# Shaping a nanobody against a bacterial chemotaxis protein

A phenylalanine sits on a helix of this bacterial chemotaxis protein, beside a run of glutamates and a largely hydrophobic tail. That surface is the site for our nanobody. Structures and binding effects here are computed rather than measured, and may be mistaken.

Target: MSKDSKTLLVGIFDQLRVLRATVAELESVAEIEVDALRGRQTVDVDDSIHLSFMKLQDQIGEMEETLATIAEATGEIPKL

Starting nanobody: QVQLQESGGGLVAAGGSLRLSCAASGNINYLALMGWYRQAPGKERELVASIFYSGKAKYADSVKGRFTISRDNAKNTVYLAMASLKPEDTAVYYCAALENLGARLGKRDNDDYEYWGQGTQVTVSS

Folding the sequences together gives this model.
């Protein structure tokens, strides 16, 4: 049981890490596209994009912290 | 690579207060967990407090109600406000940080953080 549980936890943490990196890359691409449109009024779009990516990063972080808390409770991670 | 630099240690009378700071620098992506450890002479290093990126904090029983951990994610800096200091709080205080919470899987040692500071001495006189 603990070997299978550890493998699943490693996999989920890896998926969350990759997801966070992907979201950061997508935000960077979106910022480049907004910069390329300078000379138009894009302030509201830029703020909305930034807020959306901030919310995604916050949600990923919350999932990571919840998973780490569960793993701590099962003894798979030392006291945080 | 991430470097941690502590500051704010020193000599203080019992009942006094100190505020420690730890600034992280280098190639920082995301510091999921930051914390403070301490080690008194002849004793094992122990966790004092830790704080998630979200601001959720945990404390050792011996410091609850007296110490407050906080962080400023924009500055990648963690703080430890220490009040009502006692001689038994005398130790070298170390800052620690972890980018990936999954890196601790299968570890049984509190001291297995990815990055450590050099330490700052806190001395509480009677």
């Amino acid at each position: 049981m603990s070997k299978d549980s550890k493998t699943l936890l490693v996999g989920i943490f890896d998926q969350l890490r990759v997801l966070r990196a992907t979201v950061a890359e997508l935000e960077s691409v979106a910022e480049i596209e907004v910069d390329a449109l300078r000379g138009r009024q894009t302030v509201d779009v830029d703020d909305s994009i930034h807020l959306s990516f901030m919310k995604l990063q916050d949600q990923i972080g919350e999932m990571e912290e919840t998973l780490a808390t569960i793993a701590e409770a099962t003894g798979e991670i030392p006291k945080l | 690579q991430v470097q941690l630099q502590e500051s704010g240690g020193g000599l203080v009378a019992a009942g006094g207060s100190l505020r420690l700071s730890c600034a992280a620098s280098g190639n920082i992506n995301y510091l999921a967990l930051m914390g403070w450890y301490r080690q008194a002479p002849g004793k094992e290093r122990e966790l004092v407090a830790s704080i998630f990126y979200s601001g959720k904090a945990k404390y050792a029983d011996s410091v609850k109600g007296r110490f407050t951990i906080s962080r400023d994610n924009a500055k990648n800096t963690v703080y430890l406000a220490m009040a009502s200091l006692k001689p038994e709080d005398t130790a070298v205080y170390y800052c620690a940080a972890l980018e990936n919470l999954g890196a601790r899987l299968g570890k049984r040692d509190n001291d297995d953080y990815e990055y450590w500071g050099q330490g700052t001495q806190v001395t509480v006189s009677s």

Numbering runs sequentially along each chain. Each step alters the template, the best design so far. Substitutions are always in the nanobody, and the partners they touch are the target's.

## 1. Tyr30Trp

Tyr30, in CDR1, rests against Arg20. Does Tyr30Trp compromise recognition?

Result: No, predicted recognition is about the same. Tryptophan keeps Arg20 and reaches Gln57 and Gly61 without evident benefit, so tyrosine stays.

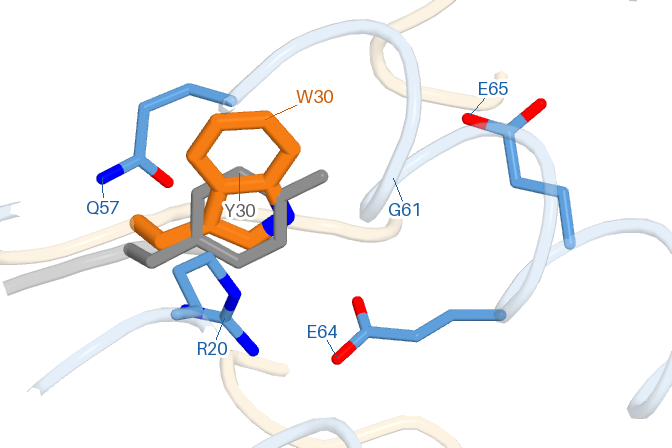
Tyr30Trp near Arg20, Gln57 and Gly61, with the old side chain gray, the new one orange and target residues blue. Each close-up shows one of several predicted models, with close polar atoms joined by dashes; only those that persist from model to model count as bonds in the text.

## 2. Leu33Asp, Tyr53Arg, Ser54Glu and Gly106Trp

Leu33 contacts Leu80, Tyr53 grazes Glu65, Ser54 hydrogen-bonds to Glu65, and Gly106 bonds backbone to backbone with Glu76. Is binding impaired by replacing them all?

Result: Yes, predicted binding is impaired, and no reliable pose emerges. Acids beside Leu80 and Glu65 are plausible culprits, but no substitution can be singled out.

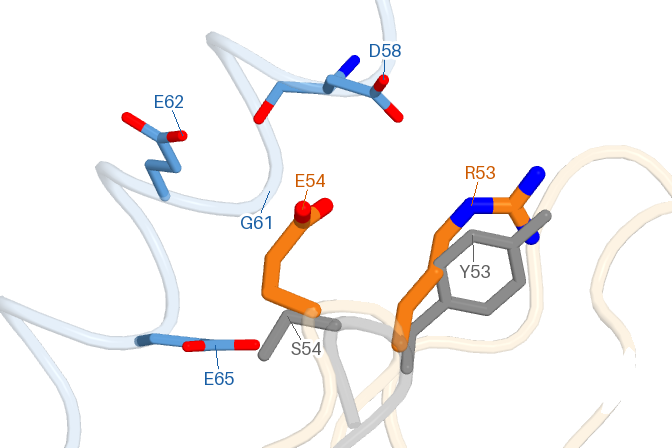
Ser54Glu and Tyr53Arg near Glu62 and Glu65.

## 3. Asp109Thr

Asp109, in CDR3, only brushes Pro78. Where does Asp109Thr stand relative to the template?

Result: Level with it, as modelled. Threonine is equally peripheral and is not kept.

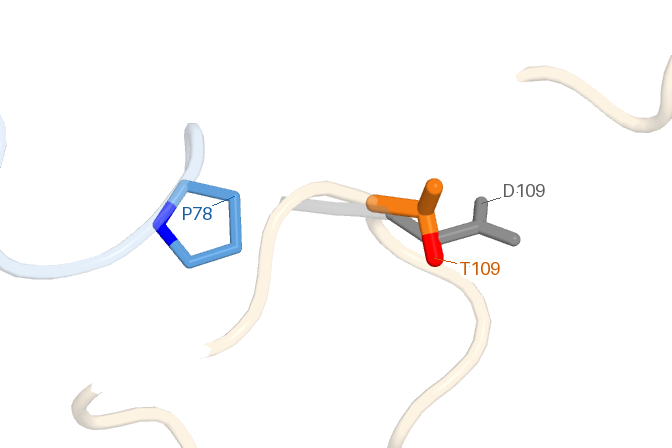
Asp109Thr beside Pro78.

## 4. Lys56Tyr

Lys56, in CDR2, has slight contact with Glu65. Does Lys56Tyr leave the target bound more firmly?

Result: No, less firmly in the prediction, with an uncertain pose. Lysine's positive charge may complement this acidic patch even without close contact.

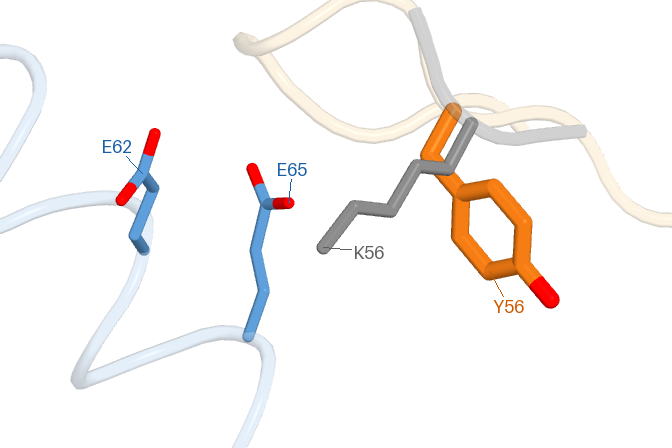
Lys56Tyr near Glu62 and Glu65.

## 5. Tyr30Gln

Tyr30 still lies against Arg20. Does Tyr30Gln compromise recognition?

Result: Yes, predicted recognition suffers, and the nanobody cannot be placed confidently. Since tryptophan is tolerated, arginine's flat, charged end probably favors an aromatic neighbor.

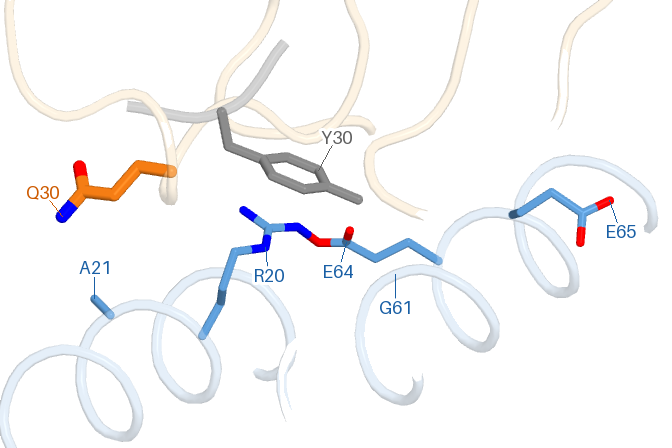
Tyr30Gln near Arg20.

## 6. Leu105Ala

Leu105, in CDR3, nestles among Leu9, Val10, Phe13 and Ile77. Is binding impaired by Leu105Ala?

Result: No, it is predicted to be preserved. Alanine only skims the patch, so leucine's bulk seems dispensable. The template is unchanged.

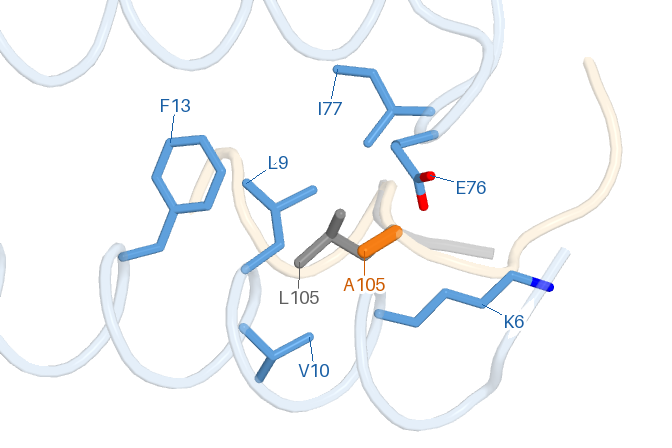
Leu105Ala among Leu9, Val10, Phe13 and Ile77.

## 7. Arg108Val

Arg108, in CDR3, sits at the fringe of Pro78. Where does Arg108Val stand against the template?

Result: About level in predicted binding. Valine makes the same glancing contact, and arginine stays.

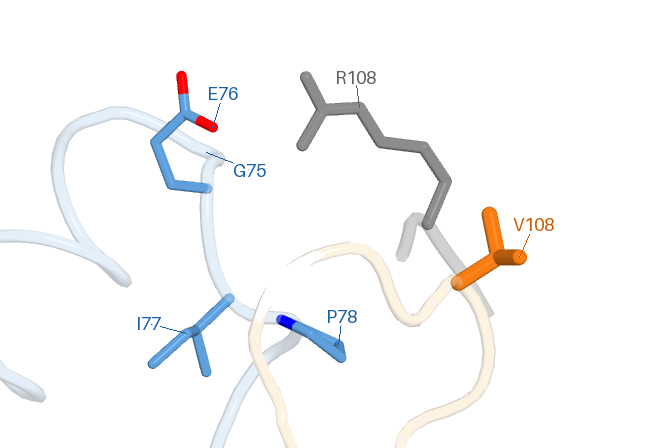
Arg108Val near Pro78.

## 8. Leu101Phe

Leu101, in CDR3, lies between helices, against Phe13, Glu64, Glu65 and Ala68. Does Leu101Phe give a firmer hold?

Result: Yes, a firmer hold is predicted, and this becomes the template. Phenylalanine keeps those partners and adds Leu80, probably filling the space more completely.

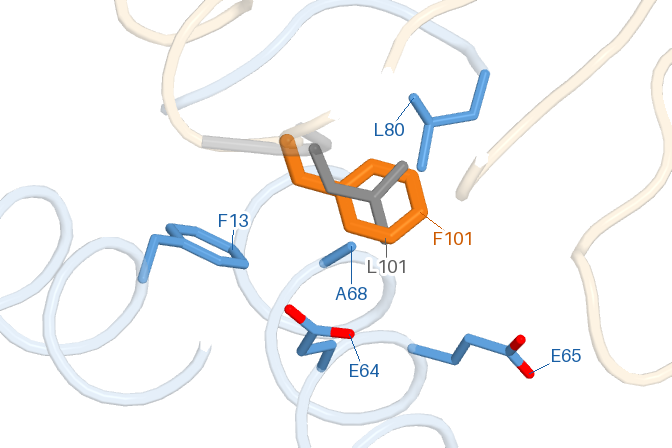
Leu101Phe among Phe13, Glu64, Glu65, Ala68 and Leu80.

## 9. Arg104Leu

Arg104, in CDR3, leans on Ile77 and Pro78 in the tail. Does Arg104Leu compromise recognition?

Result: No, predicted recognition improves, and leucine is carried forward. It rests on Ile77, a greasy partner that likely suits it better than a charged residue. Elsewhere, the nanobody's Asn100 gains a hydrogen bond to Phe13's backbone, while its Ser50, Gly106 and Lys107 lose links to the tail.

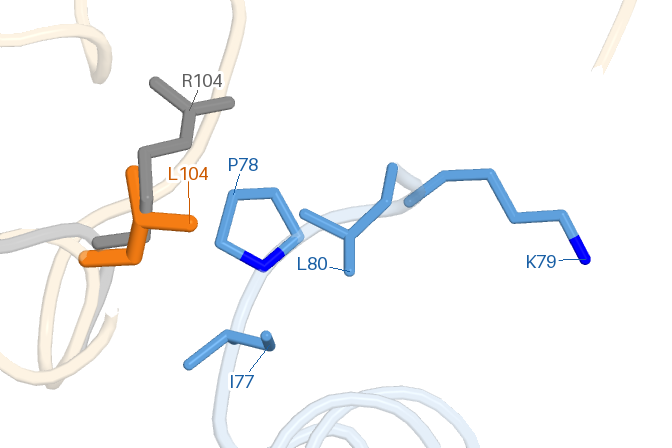
Arg104Leu beside Ile77 and Pro78.

## 10. Leu105Val

Leu105 now touches Leu9, Val10, Glu76 and Ile77. Is binding impaired by Leu105Val?

Result: Not at all; predicted binding is enhanced, and valine joins the template. It contacts Lys6, Leu9, Val10, Phe13 and Ile77, and Gly106 regains its bond to Glu76. Valine may fill the patch better than alanine while letting the loop settle closer than leucine does.

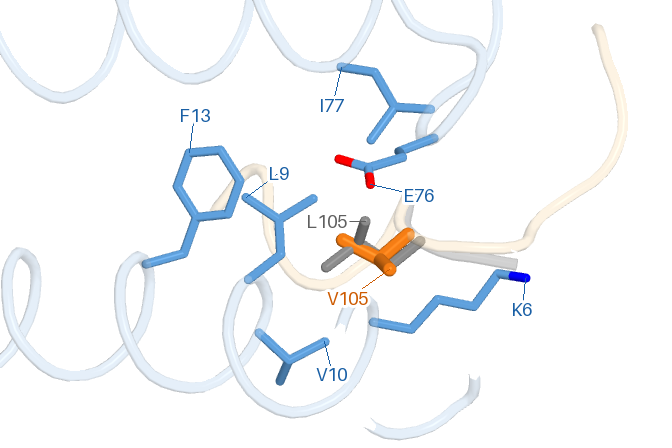
Leu105Val among Lys6, Leu9, Val10, Phe13 and Ile77.

## 11. Tyr30Trp, Tyr53Arg, Gly102Phe and Asp112Gly

Tyr30 rests on Arg20 and hydrogen-bonds to it. Tyr53 grazes Glu65, Gly102 skims Val10 and Phe13, and Asp112 brushes Pro78. Where does this combination stand?

Result: Ahead of the template in the prediction, so all four are kept. Trp30 meets Arg20 and Gln57, Arg53's backbone bonds to Glu65, Phe102 covers Val10, Phe13 and Asp14, and Gly112 makes no lasting contact. The nanobody's Asn100 loses Phe13, and Val105 loses Leu9. Burying more hydrophobic surface under Phe102 is an attractive explanation, but its effect is not isolated.

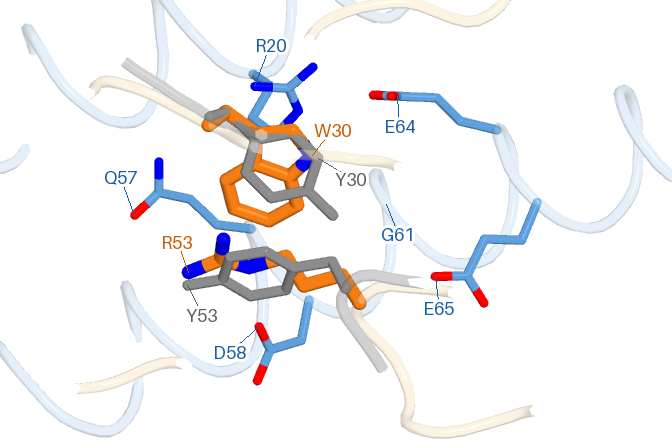
Tyr30Trp and Tyr53Arg near Arg20, Gln57 and Glu65.

## 12. Lys107Ala

Lys107, in CDR3, lightly touches Pro78. Does Lys107Ala leave the target bound more firmly?

Result: No, about as firmly in the model. Alanine settles against Pro78 as the nanobody's Leu104 loses it, perhaps an even trade. Lysine stays.

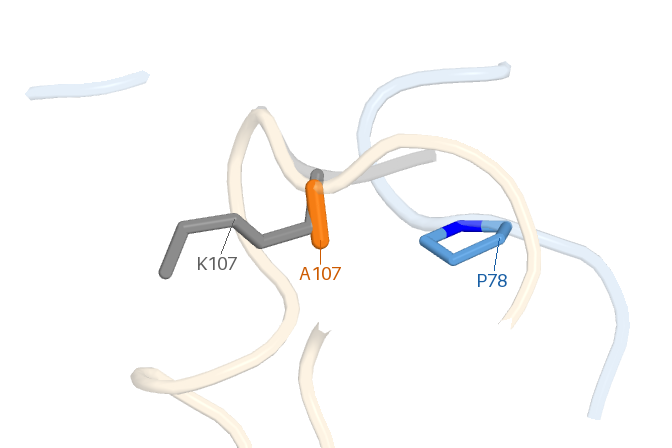
Lys107Ala beside Pro78.

## 13. Asp109Gln

Asp109 remains at the edge of Pro78. Does Asp109Gln compromise recognition?

Result: No, predicted recognition is essentially unaffected. Glutamine hydrogen-bonds to Lys79's backbone, but Leu104 again loses Pro78, and the substitution is dropped.

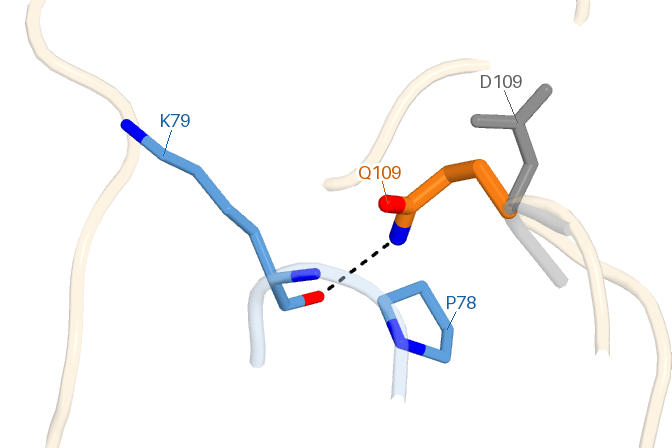
Asp109Gln near Pro78 and Lys79.

## 14. Asp109Leu

Asp109 has just its faint contact with Pro78. Is binding impaired by Asp109Leu?

Result: No, modelled binding is preserved, and aspartate stays. Leucine presses against Pro78, yet acidic, polar and greasy residues all fare alike here, suggesting a marginal position.

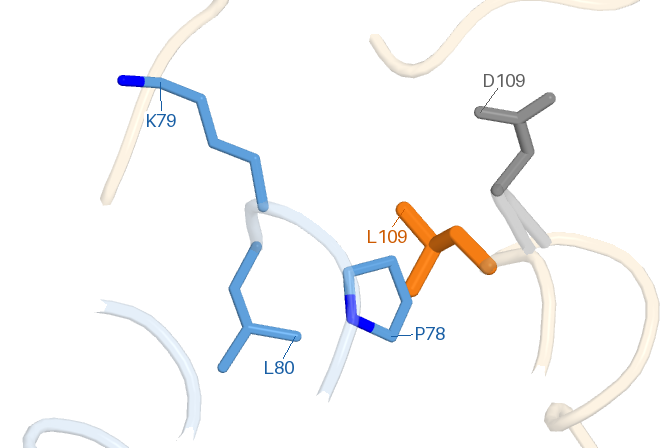
Asp109Leu near Pro78, Lys79 and Leu80.

## 15. Trp30Tyr

Trp30 spans Arg20 and Gln57. Where does the reversion Trp30Tyr stand?

Result: Level with the template, as computed, so tryptophan remains. Tyrosine keeps only Arg20, which appears sufficient. Step 11's predicted gain therefore probably comes from its other substitutions.

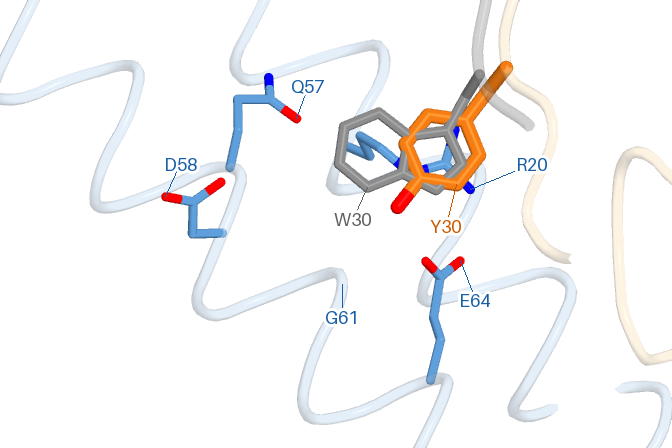
Trp30Tyr near Arg20 and Gln57.

## 16. Ser50Asn, Phe101Ser, Leu104Ile and Gly106Arg

Ser50 grazes Leu80, Phe101 sits against Phe13, Glu64, Glu65 and Ala68, Leu104 covers Ile77 and Pro78, and Gly106 bonds to Glu76. Does replacing them all tighten the hold?

Result: No, the predicted hold is far weaker, with no dependable pose. Losing the ring at 101 may matter, as may crowding at 106, but the effects cannot be separated.

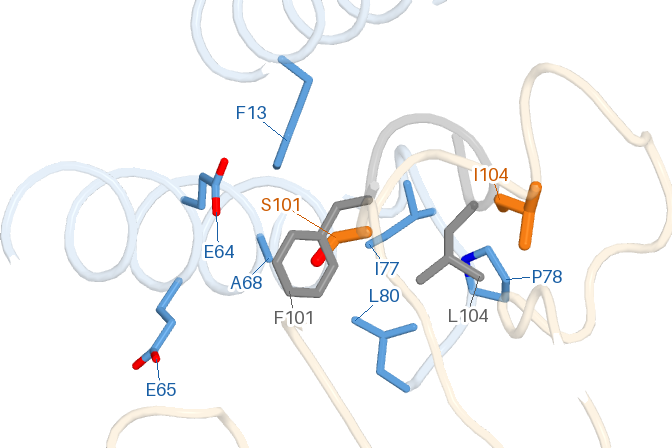
Phe101Ser and Leu104Ile near Phe13, Ala68, Ile77 and Pro78.

## 17. Phe101Lys

Phe101 lies against Phe13 and Ala68, flanked by Glu64 and Glu65. Does Phe101Lys compromise recognition?

Result: Yes, severely in the prediction, and the pose is unresolved. Despite the nearby acids, this spot seems to need hydrophobic bulk, as leucine and phenylalanine provide.

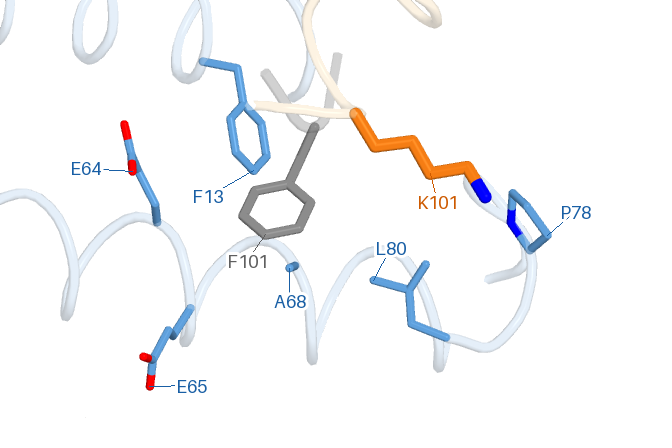
Phe101Lys among Phe13, Glu64, Glu65 and Ala68.

## 18. Phe52Leu, Phe101Arg, Phe102Leu and Lys107Arg

Phe52 contacts Glu65 and Leu80, Phe101 and Phe102 both meet Phe13, and Lys107 brushes Pro78. Is binding impaired by these substitutions?

Result: Yes, predicted binding is greatly impaired, and the pose shifts. Arg101 forms salt bridges with Glu65 and Glu72 but leaves Phe13. Leu102 moves toward Glu64 and Ala68, Leu52 keeps only Leu80, Arg107 has no stable partner, and the nanobody's Trp30 abandons Arg20. The salt bridges apparently cannot repay the lost aromatic packing, though the blame cannot be apportioned.

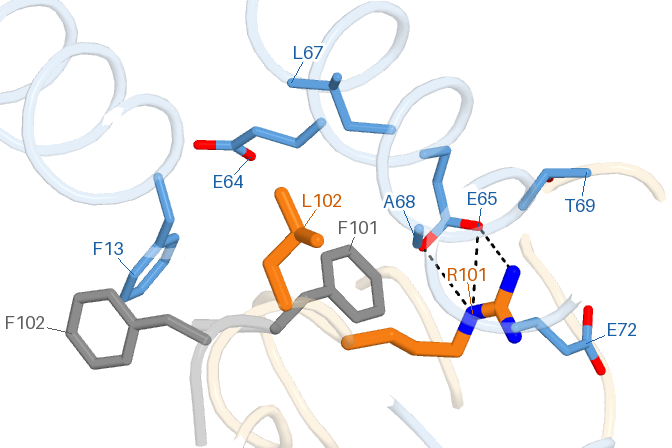
Phe101Arg and Phe102Leu near Phe13, Glu65, Ala68 and Glu72.

## The resulting design

The best design comes from step 11, combining Tyr30Trp, Tyr53Arg, Leu101Phe, Gly102Phe, Arg104Leu, Leu105Val and Asp112Gly. It is predicted to bind far better than the starting nanobody, with a confidently modelled interface.

Final nanobody: QVQLQESGGGLVAAGGSLRLSCAASGNINWLALMGWYRQAPGKERELVASIFRSGKAKYADSVKGRFTISRDNAKNTVYLAMASLKPEDTAVYYCAALENFFALVGKRDNDGYEYWGQGTQVTVSS

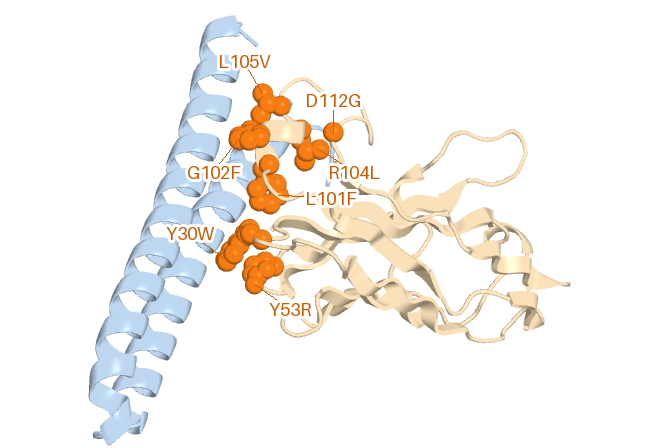
The final complex, with the target pale blue, the nanobody pale orange and side chains that differ from the start as orange spheres.

## What this target wants

The predictions favor a hydrophobic CDR3 gathered around the target's Phe13 and Ile77: phenylalanine at 101, leucine at 104 and compact valine at 105. Phenylalanine at 102 fits that picture, though it is never tested alone. At 30, either tyrosine or tryptophan serves against Arg20.

Around this core, the best model has the nanobody's Ser54 and Arg53 backbone hydrogen-bonding to Glu65, its Lys58 pairing with Glu72, its Leu47 and Phe52 against Leu80, and its Gly106 bonding to Glu76. Substitutions tried singly at 107 through 109 make little predicted difference.

The predictions disfavor glutamine at 30, trading Lys56 for tyrosine and, most strongly, a positive charge at 101, however inviting the target's glutamates look.